Nanobody variants against bacterial 5-formyltetrahydrofolate cyclo-ligase

The target is bacterial 5-formyltetrahydrofolate cyclo-ligase: MRDEGLVPAITTKQKLRRHFRQLRREQSCLFPAIRAAVEADMEAAHRPLSSDQMIGIYWPLADEVDLRALRQQGPVALPVADGQGGLVYRHWAVDSENAQILKPDGCGIPAPAEGRTLRPEQLACLLVPALAIDRQGVRLGYGGGYYDRLRQQTPWRAVRALAVLSSACITDTPLPRDPWDIPFDGWISEQGPGRPQGTTAS

The starting nanobody, numbered sequentially like the target: QLQLVESGGGLVQAGGSLRLSCTASGSVKGMGWFRQGPGKEREFVAYIRVGDGRTYYADSVKGRFTISRDNAKNTLYLQMNSLKSEDTAVYYCAAIEGDNPPQLVWGKGTRVTVSS

Folding the sequences together gives this model.
Amino acid sequence: MRDEGLVPAITTKQKLRRHFRQLRREQSCLFPAIRAAVEADMEAAHRPLSSDQMIGIYWPLADEVDLRALRQQGPVALPVADGQGGLVYRHWAVDSENAQILKPDGCGIPAPAEGRTLRPEQLACLLVPALAIDRQGVRLGYGGGYYDRLRQQTPWRAVRALAVLSSACITDTPLPRDPWDIPFDGWISEQGPGRPQGTTAS
Amino acid sequence: QLQLVESGGGLVQAGGSLRLSCTASGSVKGMGWFRQGPGKEREFVAYIRVGDGRTYYADSVKGRFTISRDNAKNTLYLQMNSLKSEDTAVYYCAAIEGDNPPQLVWGKGTRVTVSS
Repeated sequence: MRDEGLVPAITTKQKLRRHFRQLRREQSCLFPAIRAAVEADMEAAHRPLSSDQMIGIYWPLADEVDLRALRQQGPVALPVADGQGGLVYRHWAVDSENAQILKPDGCGIPAPAEGRTLRPEQLACLLVPALAIDRQGVRLGYGGGYYDRLRQQTPWRAVRALAVLSSACITDTPLPRDPWDIPFDGWISEQGPGRPQGTTAS
Repeated sequence: QLQLVESGGGLVQAGGSLRLSCTASGSVKGMGWFRQGPGKEREFVAYIRVGDGRTYYADSVKGRFTISRDNAKNTLYLQMNSLKSEDTAVYYCAAIEGDNPPQLVWGKGTRVTVSS
């Protein structure tokens, strides 16, 4: 067996992150098509929502698909990071006259500064940015571990988590997985929704 | 190398209609239309998935434009109705080809001018 397993783990993940960041940039013109695919899937698969439910989205970084227009289709929530590995979700209100002011969270990302923290059952699903995802649902993120730590909590494991990315970043090559990481339930790309291999609803 | 050949551009008066075509030389997983207006960056117009035929549109064209595909002819269409001056642009066909990884391929574009 080659010595690939003896290369420091951080070096291997750093190389993968660099590779998929570049690939994502090369496919960024597809981001509007990916957004449209997400909007269509949310309309078809997750509506109607109960009166207390909403879709968890994210504030887009420069190289991420912008899902903020989902607010026009129904209620959405944004993650709020505490800067120390913790993540909660809060409703992002639509009313412009009384719109909740977004302020940088503990990671510097715009997030609702006030409002009640949502319970997991109030989220119909979580739409999560990713650099890559493999066929088993293992997500490669930016390295902060926020979504992984959230999903280690039993109530949050029940909330469907979907990665949003271009199809070029859905890899047949297994990604590194820590034992505590919970694979994602699927992804949405410009090719539409996809599910991990061997996933069976019971 | 996948080839994309657009046609159907031209001059049309506001309120009029125009139909664009794009023929692909090989197998594709999805096709779409993008456009670039004077002094603007290229923007998404419409996309169709080959597998199930599902369609997606930019908000600015919903209800006015219809994307469709003839699978037998490997040809993508864009029916543009109720055209406005702000629809003036070069329209580019784009397609997704391959598996390792899928790659985005562009046509040379066809010009649409909407006069008032």

All structures and binding effects described here are computed, and none has been measured.

Round 1. What does P102T, in the binder's CDR3 loop, do to the starting design?

Prediction: The change is computed to be unfavorable. Binder P102 rests against target loop residues S167 and A168, whereas the threonine variant has no reliable placement on the target. Proline restricts the backbone, so its removal may leave CDR3 too loose in this design. The starting design stays.

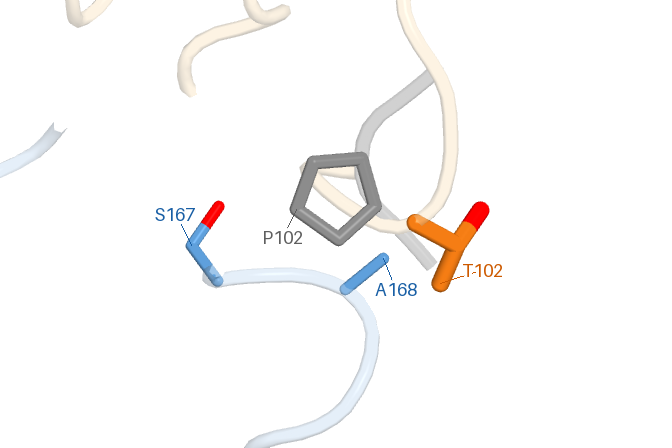
P102T beside target S167 and A168, with the old side chain in gray, the new one in orange and the target's residues in blue. Only one of the repeated predictions is pictured each time, with dashes for its possible hydrogen bonds; some don't hold up in repeat predictions, and the text doesn't count them.

Round 2. How does Y47R, on the strand leading into the binder's CDR2, fare?

Prediction: Predicted affinity decreases sharply. Binder Y47 lies against target A33 in a helix and E190 in a loop, spanning two parts of the site. With arginine, the complex becomes uncertain. A positive charge might seem a good match for E190, but the flexible side chain probably cannot replace the broad surface of the ring.

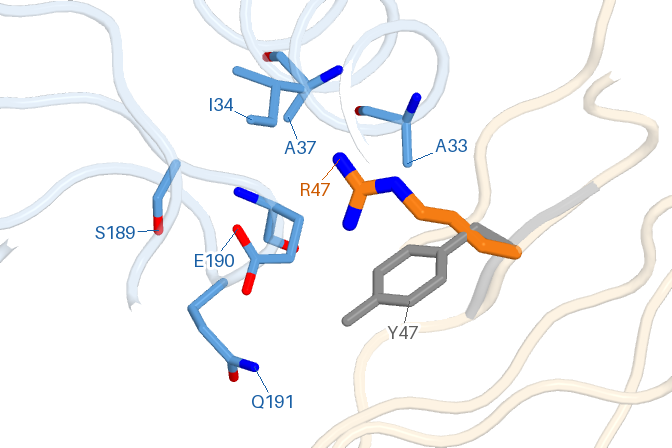
Y47R superimposed on the earlier design's pose, near target A33, E190 and Q191.

Round 3. What about a small, neutral side chain at the same position, Y47N?

Prediction: This change is also computed to be strongly unfavorable. No dependable arrangement takes the place of the tyrosine's contacts with target A33 and E190. Since both a long polar residue and a short one do poorly, the size and flat shape of the ring are likely what this position needs. Y47 is kept.

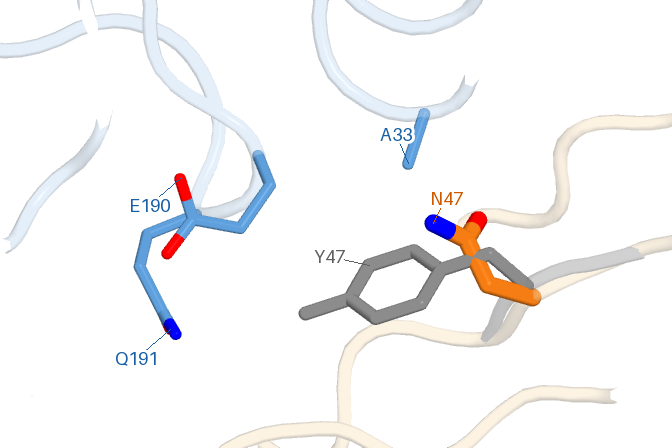
Y47N laid over the earlier design's pose, with target A33, E190 and Q191.

Round 4. What happens with Y56S, just past the binder's CDR2?

Prediction: Predicted affinity increases. The tyrosine sits against target helix residues A36 and A37, while serine only grazes A33 and A36. Reduced contact does not itself explain the gain, though the bulky ring may keep the rest of the binder from settling against the helix. Y56S is carried forward in the best design so far.

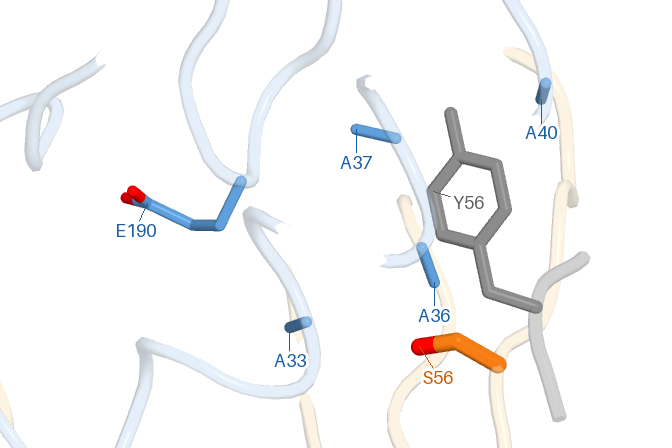
Y56S with target A33, A36, A37 and A40.

Round 5. With S56 in place, what is the effect of R49N in the binder's CDR2?

Prediction: Modelled affinity decreases. In the best design so far, binder R49 leans on target Q191. Asparagine keeps that contact and adds a hydrogen bond to the Q191 backbone, so the contacts do not account for the loss. Arginine's length or charge may be worth more than the added bond, and R49 stays.

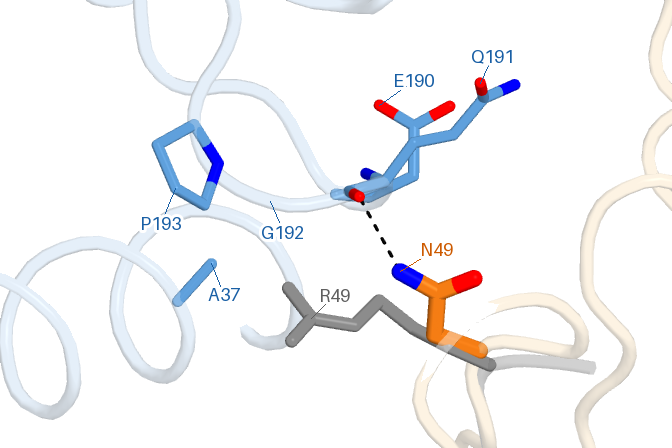
R49N beside target E190, Q191 and G192.

Round 6. How does the binder respond to an acidic residue with S56E?

Prediction: The result is a large decrease in predicted affinity. Serine brushes target A33 and A36, but the glutamate variant cannot be placed with confidence. These alanines offer no partner for a negative charge, and the longer side chain may also crowd the helix. The binder keeps S56.

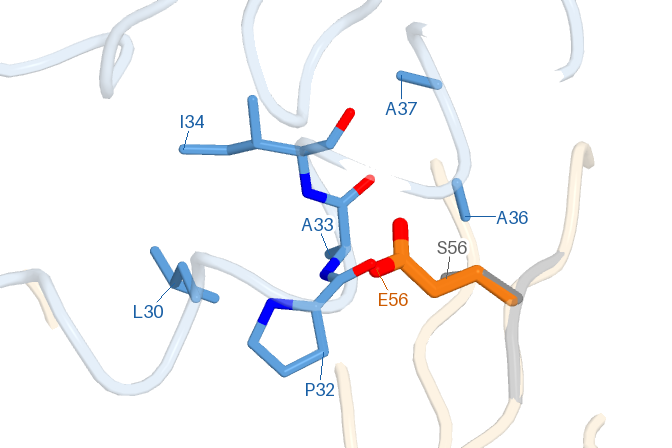
S56E superimposed on the earlier design's pose, near target P32, A33, A36 and A37.

Round 7. What does a hydrophobic replacement in CDR3, P102I, do?

Prediction: It is computed to be highly unfavorable. Binder P102 touches target S167 in the best design so far, and isoleucine leaves the binding geometry unresolved. Its larger, wholly nonpolar side chain may fit poorly beside a small polar serine, to which it can offer no hydrogen bond.

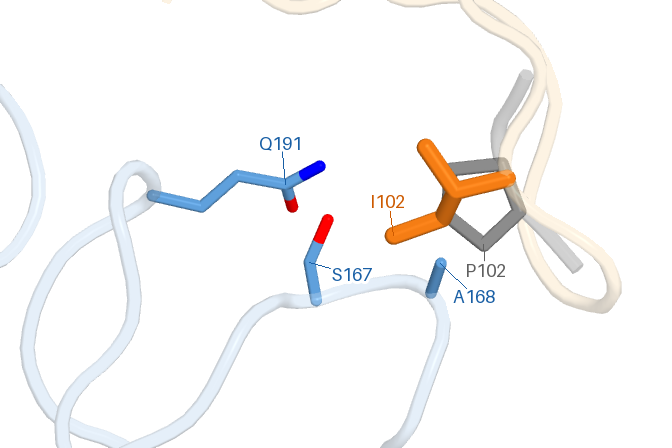
P102I laid over the earlier design's pose, with target S167, A168 and Q191.

Round 8. And the same replacement at the neighboring proline, P101I?

Prediction: Predicted affinity again decreases greatly. The compact ring of binder P101 meets target A168, a pairing of two small nonpolar surfaces. Isoleucine is nonpolar too, yet it yields no trustworthy complex. This suggests that proline's shape or its hold on the backbone matters beyond simple hydrophobicity. P101 is retained.

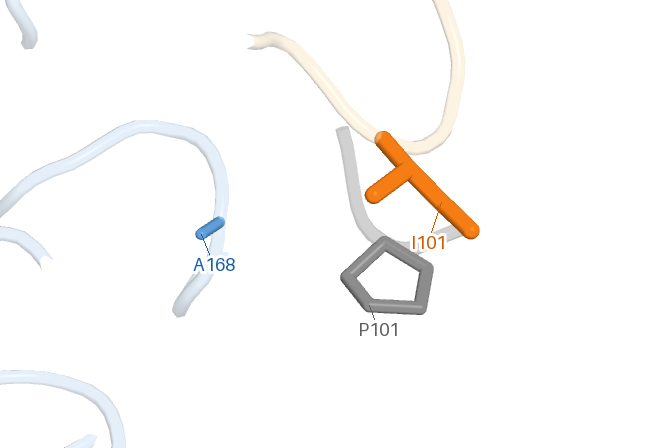
P101I next to target A168.

Round 9. What follows from putting a positive charge in CDR3 with Q103K?

Prediction: The change is computed to be favorable. Neither glutamine nor lysine at binder position 103 holds a lasting contact with the target. Elsewhere in the loop, however, binder N100 gains a hydrogen bond to target D172. The benefit may therefore be indirect, through a shift in loop shape or overall charge. The best design so far now carries Y56S and Q103K.

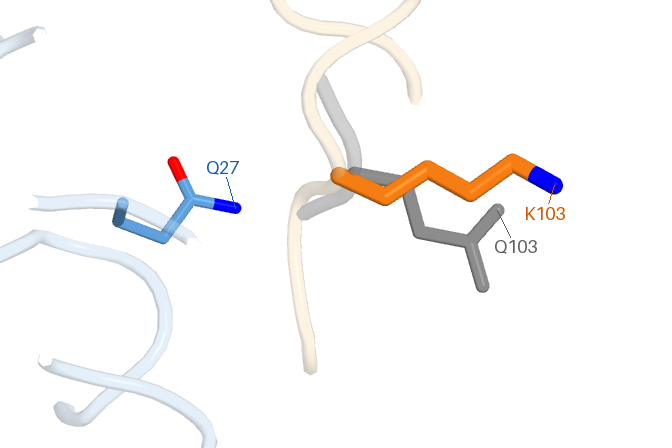
Q103K shown with target Q27.

Round 10. On this design, how does the polar change P101N fare?

Prediction: Computed affinity decreases. The contact between binder P101 and target A168 disappears, and asparagine makes only a glancing approach to target T171. The loop seems to give up a snug nonpolar fit without finding a hydrogen-bond partner for the new amide, so the proline stays.

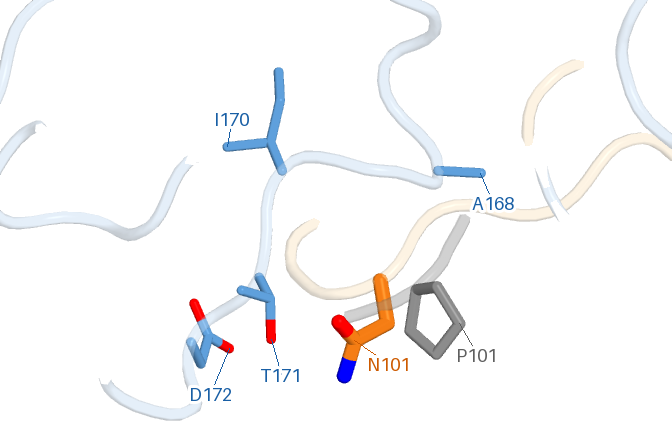
P101N with target A168, I170, T171 and D172.

Round 11. What does an aromatic ring do there, with P101F?

Prediction: Predicted affinity decreases steeply. Where proline fits against target A168, phenylalanine gives no well-defined bound arrangement. A larger ring can bury more surface only if there is room for it, and this part of the target loop may have little to spare.

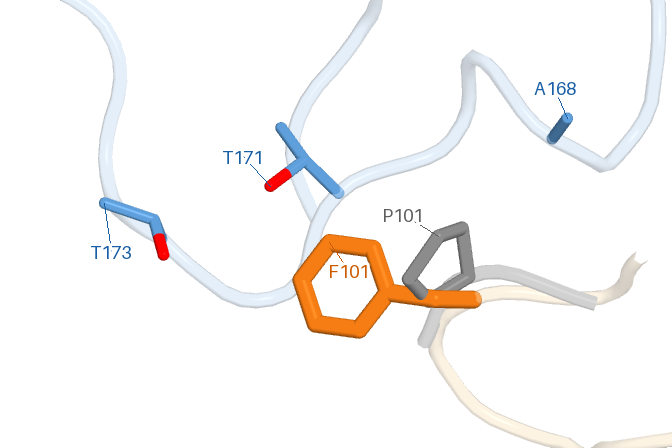
P101F superimposed on the earlier design's pose, near target A168, T171 and T173.

Round 12. How does R49F, exchanging a charge for a ring in CDR2, affect the design?

Prediction: The exchange is computed to be very unfavorable. Binder R49 lies alongside target Q191, while the phenylalanine variant's position on the target is uncertain. Arginine combines a flexible stem with a polar tip, which plausibly suits a glutamine neighbor better than a rigid nonpolar ring does.

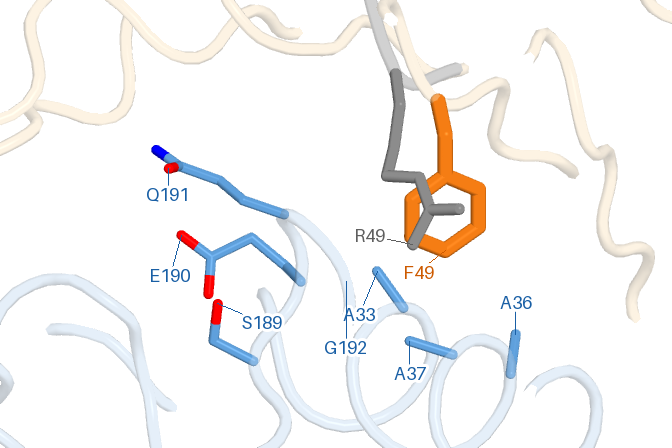
R49F among target residues including A37, E190, Q191 and G192.

Round 13. What is the effect of I96Y, near the start of the binder's CDR3?

Prediction: There is a large decrease in modelled affinity. Binder I96 presses against target E190 in the best design so far, and no convincing complex emerges with tyrosine. Its hydroxyl could in principle bond to glutamate, but the ring may be too long for the space that isoleucine fills. I96 remains.

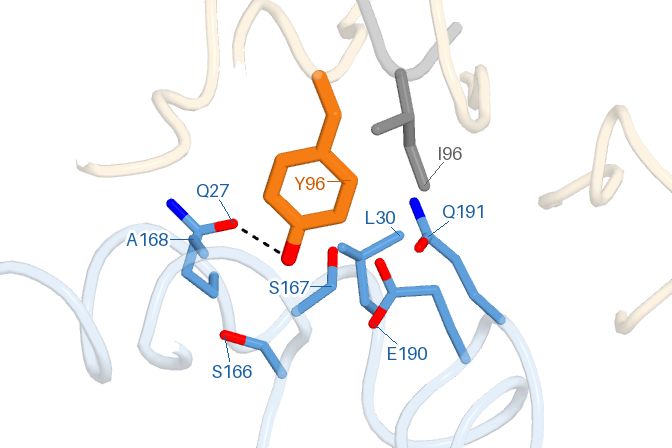
I96Y with target L30, S167, E190 and nearby residues.

Round 14. What happens when S56G removes the side chain at binder position 56?

Prediction: Predicted affinity decreases substantially. Serine only skims target A33 and A36, yet the glycine variant has no reliable placement. So faint a contact hardly explains so large a loss, and glycine may instead loosen the binder's own strand. Together with tyrosine and glutamate, this points to a need for a small side chain that still restrains the backbone.

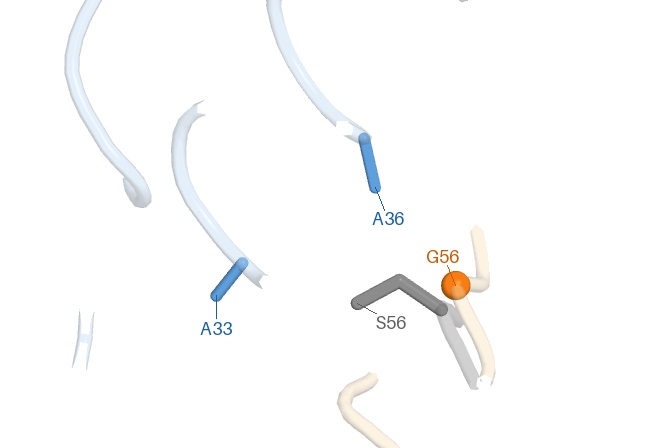
S56G beside target A33 and A36.

Round 15. How does K29T, in the binder's CDR1, compare with the best design so far?

Prediction: It is computed to be unfavorable. Binder K29 rests on target Q191, and threonine replaces that packing with a hydrogen bond to the same residue. Meanwhile, binder P101 loses its contact with target A168. The shorter side chain may reach its partner only by shifting the binder at the expense of CDR3. K29 is kept.

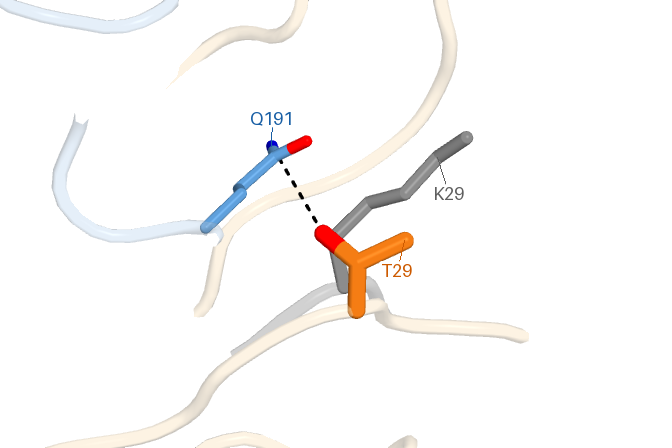
K29T next to target Q191.

Round 16. What does the double ring of tryptophan do in CDR3, with P101W?

Prediction: Modelled affinity decreases sharply. Proline's fit against target A168 gives way to a complex too uncertain to interpret. Isoleucine, asparagine, phenylalanine and tryptophan all fall short of proline, with the large nonpolar residues doing worst. That pattern suggests a tight space in which backbone shape also counts.

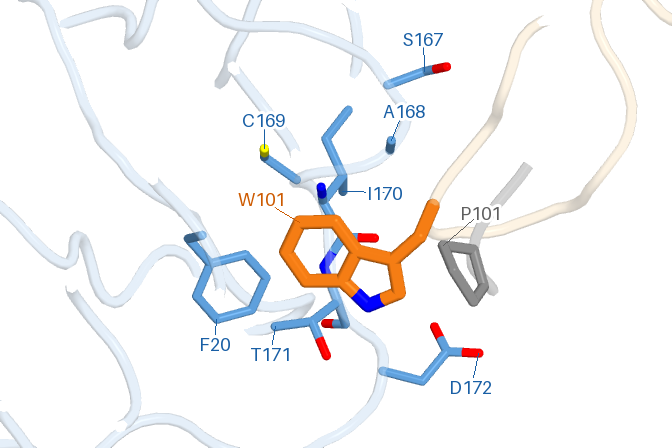
P101W laid over the earlier design's pose, with target F20 and the stretch from S167 to D172.

Round 17. What does P102T do in a binder carrying Y56S and Q103K?

Prediction: Predicted affinity increases. Binder P102 simply lies against target S167. Threonine preserves that packing and adds hydrogen bonds to S167 and to the backbone of target A168. Its small size and hydroxyl group probably suit this loop, which also fits the poor result with isoleucine.

The same change is computed to be unfavorable in round 1, so its value depends on the rest of the binder. Perhaps the bond from binder N100 to target D172 steadies CDR3 enough to make this proline dispensable, but no variant separates the roles of Y56S and Q103K in the reversal. P102T is carried forward.

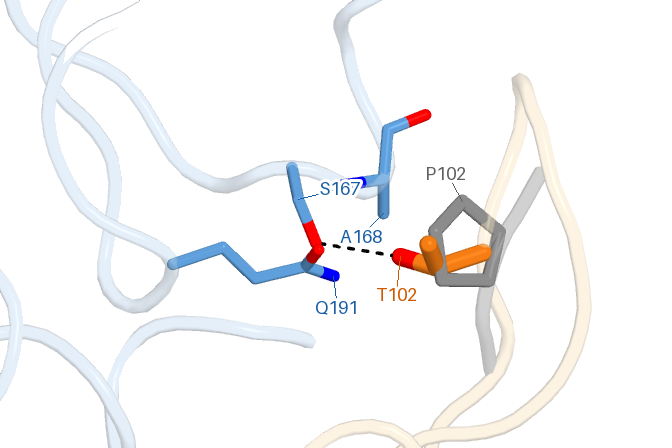
P102T with target S167, A168 and Q191.

Round 18. With T102 in place, how does R49H in CDR2 fare?

Prediction: The change is computed to be strongly unfavorable. Binder R49 still contacts target Q191, whereas the histidine variant settles into no clear binding mode. Histidine is shorter than arginine and mostly uncharged at neutral pH. Asparagine and phenylalanine also lack arginine's reach and charge, so either property could underlie the preference. R49 stays.

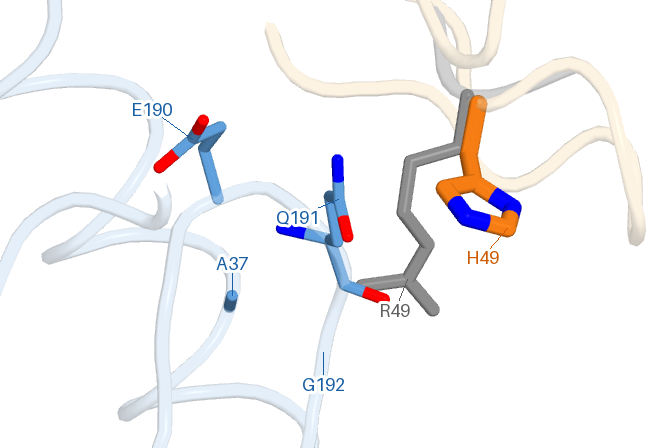
R49H beside target A37, E190, Q191 and G192.

The best design overall comes from round 17 and carries Y56S, P102T and Q103K. Its predicted affinity is far higher than that of the starting design, and its interface is modelled with confidence.

Its sequence is: QLQLVESGGGLVQAGGSLRLSCTASGSVKGMGWFRQGPGKEREFVAYIRVGDGRTSYADSVKGRFTISRDNAKNTLYLQMNSLKSEDTAVYYCAAIEGDNPTKLVWGKGTRVTVSS

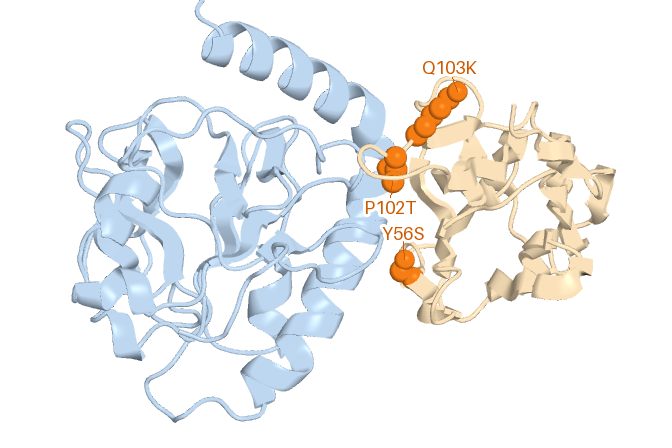
The whole final complex, with the target in pale blue, the binder in pale orange and the side chains changed by Y56S, P102T and Q103K as orange spheres.

The predictions favor a binder that covers the target's helical surface with mostly nonpolar side chains and meets its loops with close packing and well-placed polar groups. On the helical side, binder F34 and W106 lie against target C29, binder F44 against P32, binder L104 against Q27 and L30, and binder R54 against A40. These positions are not varied, so their roles rest on the modelled structure alone. Binder Y47 and I96 link target A33 and L30, respectively, to target E190. Among the residues tried, the predictions prefer an aromatic ring at 47 and a branched aliphatic side chain at 96.

At the target's loops, the favored design has the amide of binder N100 hydrogen bonding to target R135 and D172, a compact proline at 101 against target A168, and a threonine at 102 bonding to target S167 and the A168 backbone. That threonine is favored in the design that already has a small, neutral serine at 56 and a lysine at 103, although these two make little or no contact themselves. Beside target Q191, the preference is for the long, positively charged side chains of binder K29 and R49.

The predictions argue against replacing the binder's Y47 or P101, shortening K29 or R49, putting a large ring at 96 or isoleucine at 102, and using a bulky residue, an acidic one or glycine at 56. They also favor judging each new hydrogen bond by its effect on the whole interface, since one gained at binder position 29 or 49 still comes with lower predicted affinity.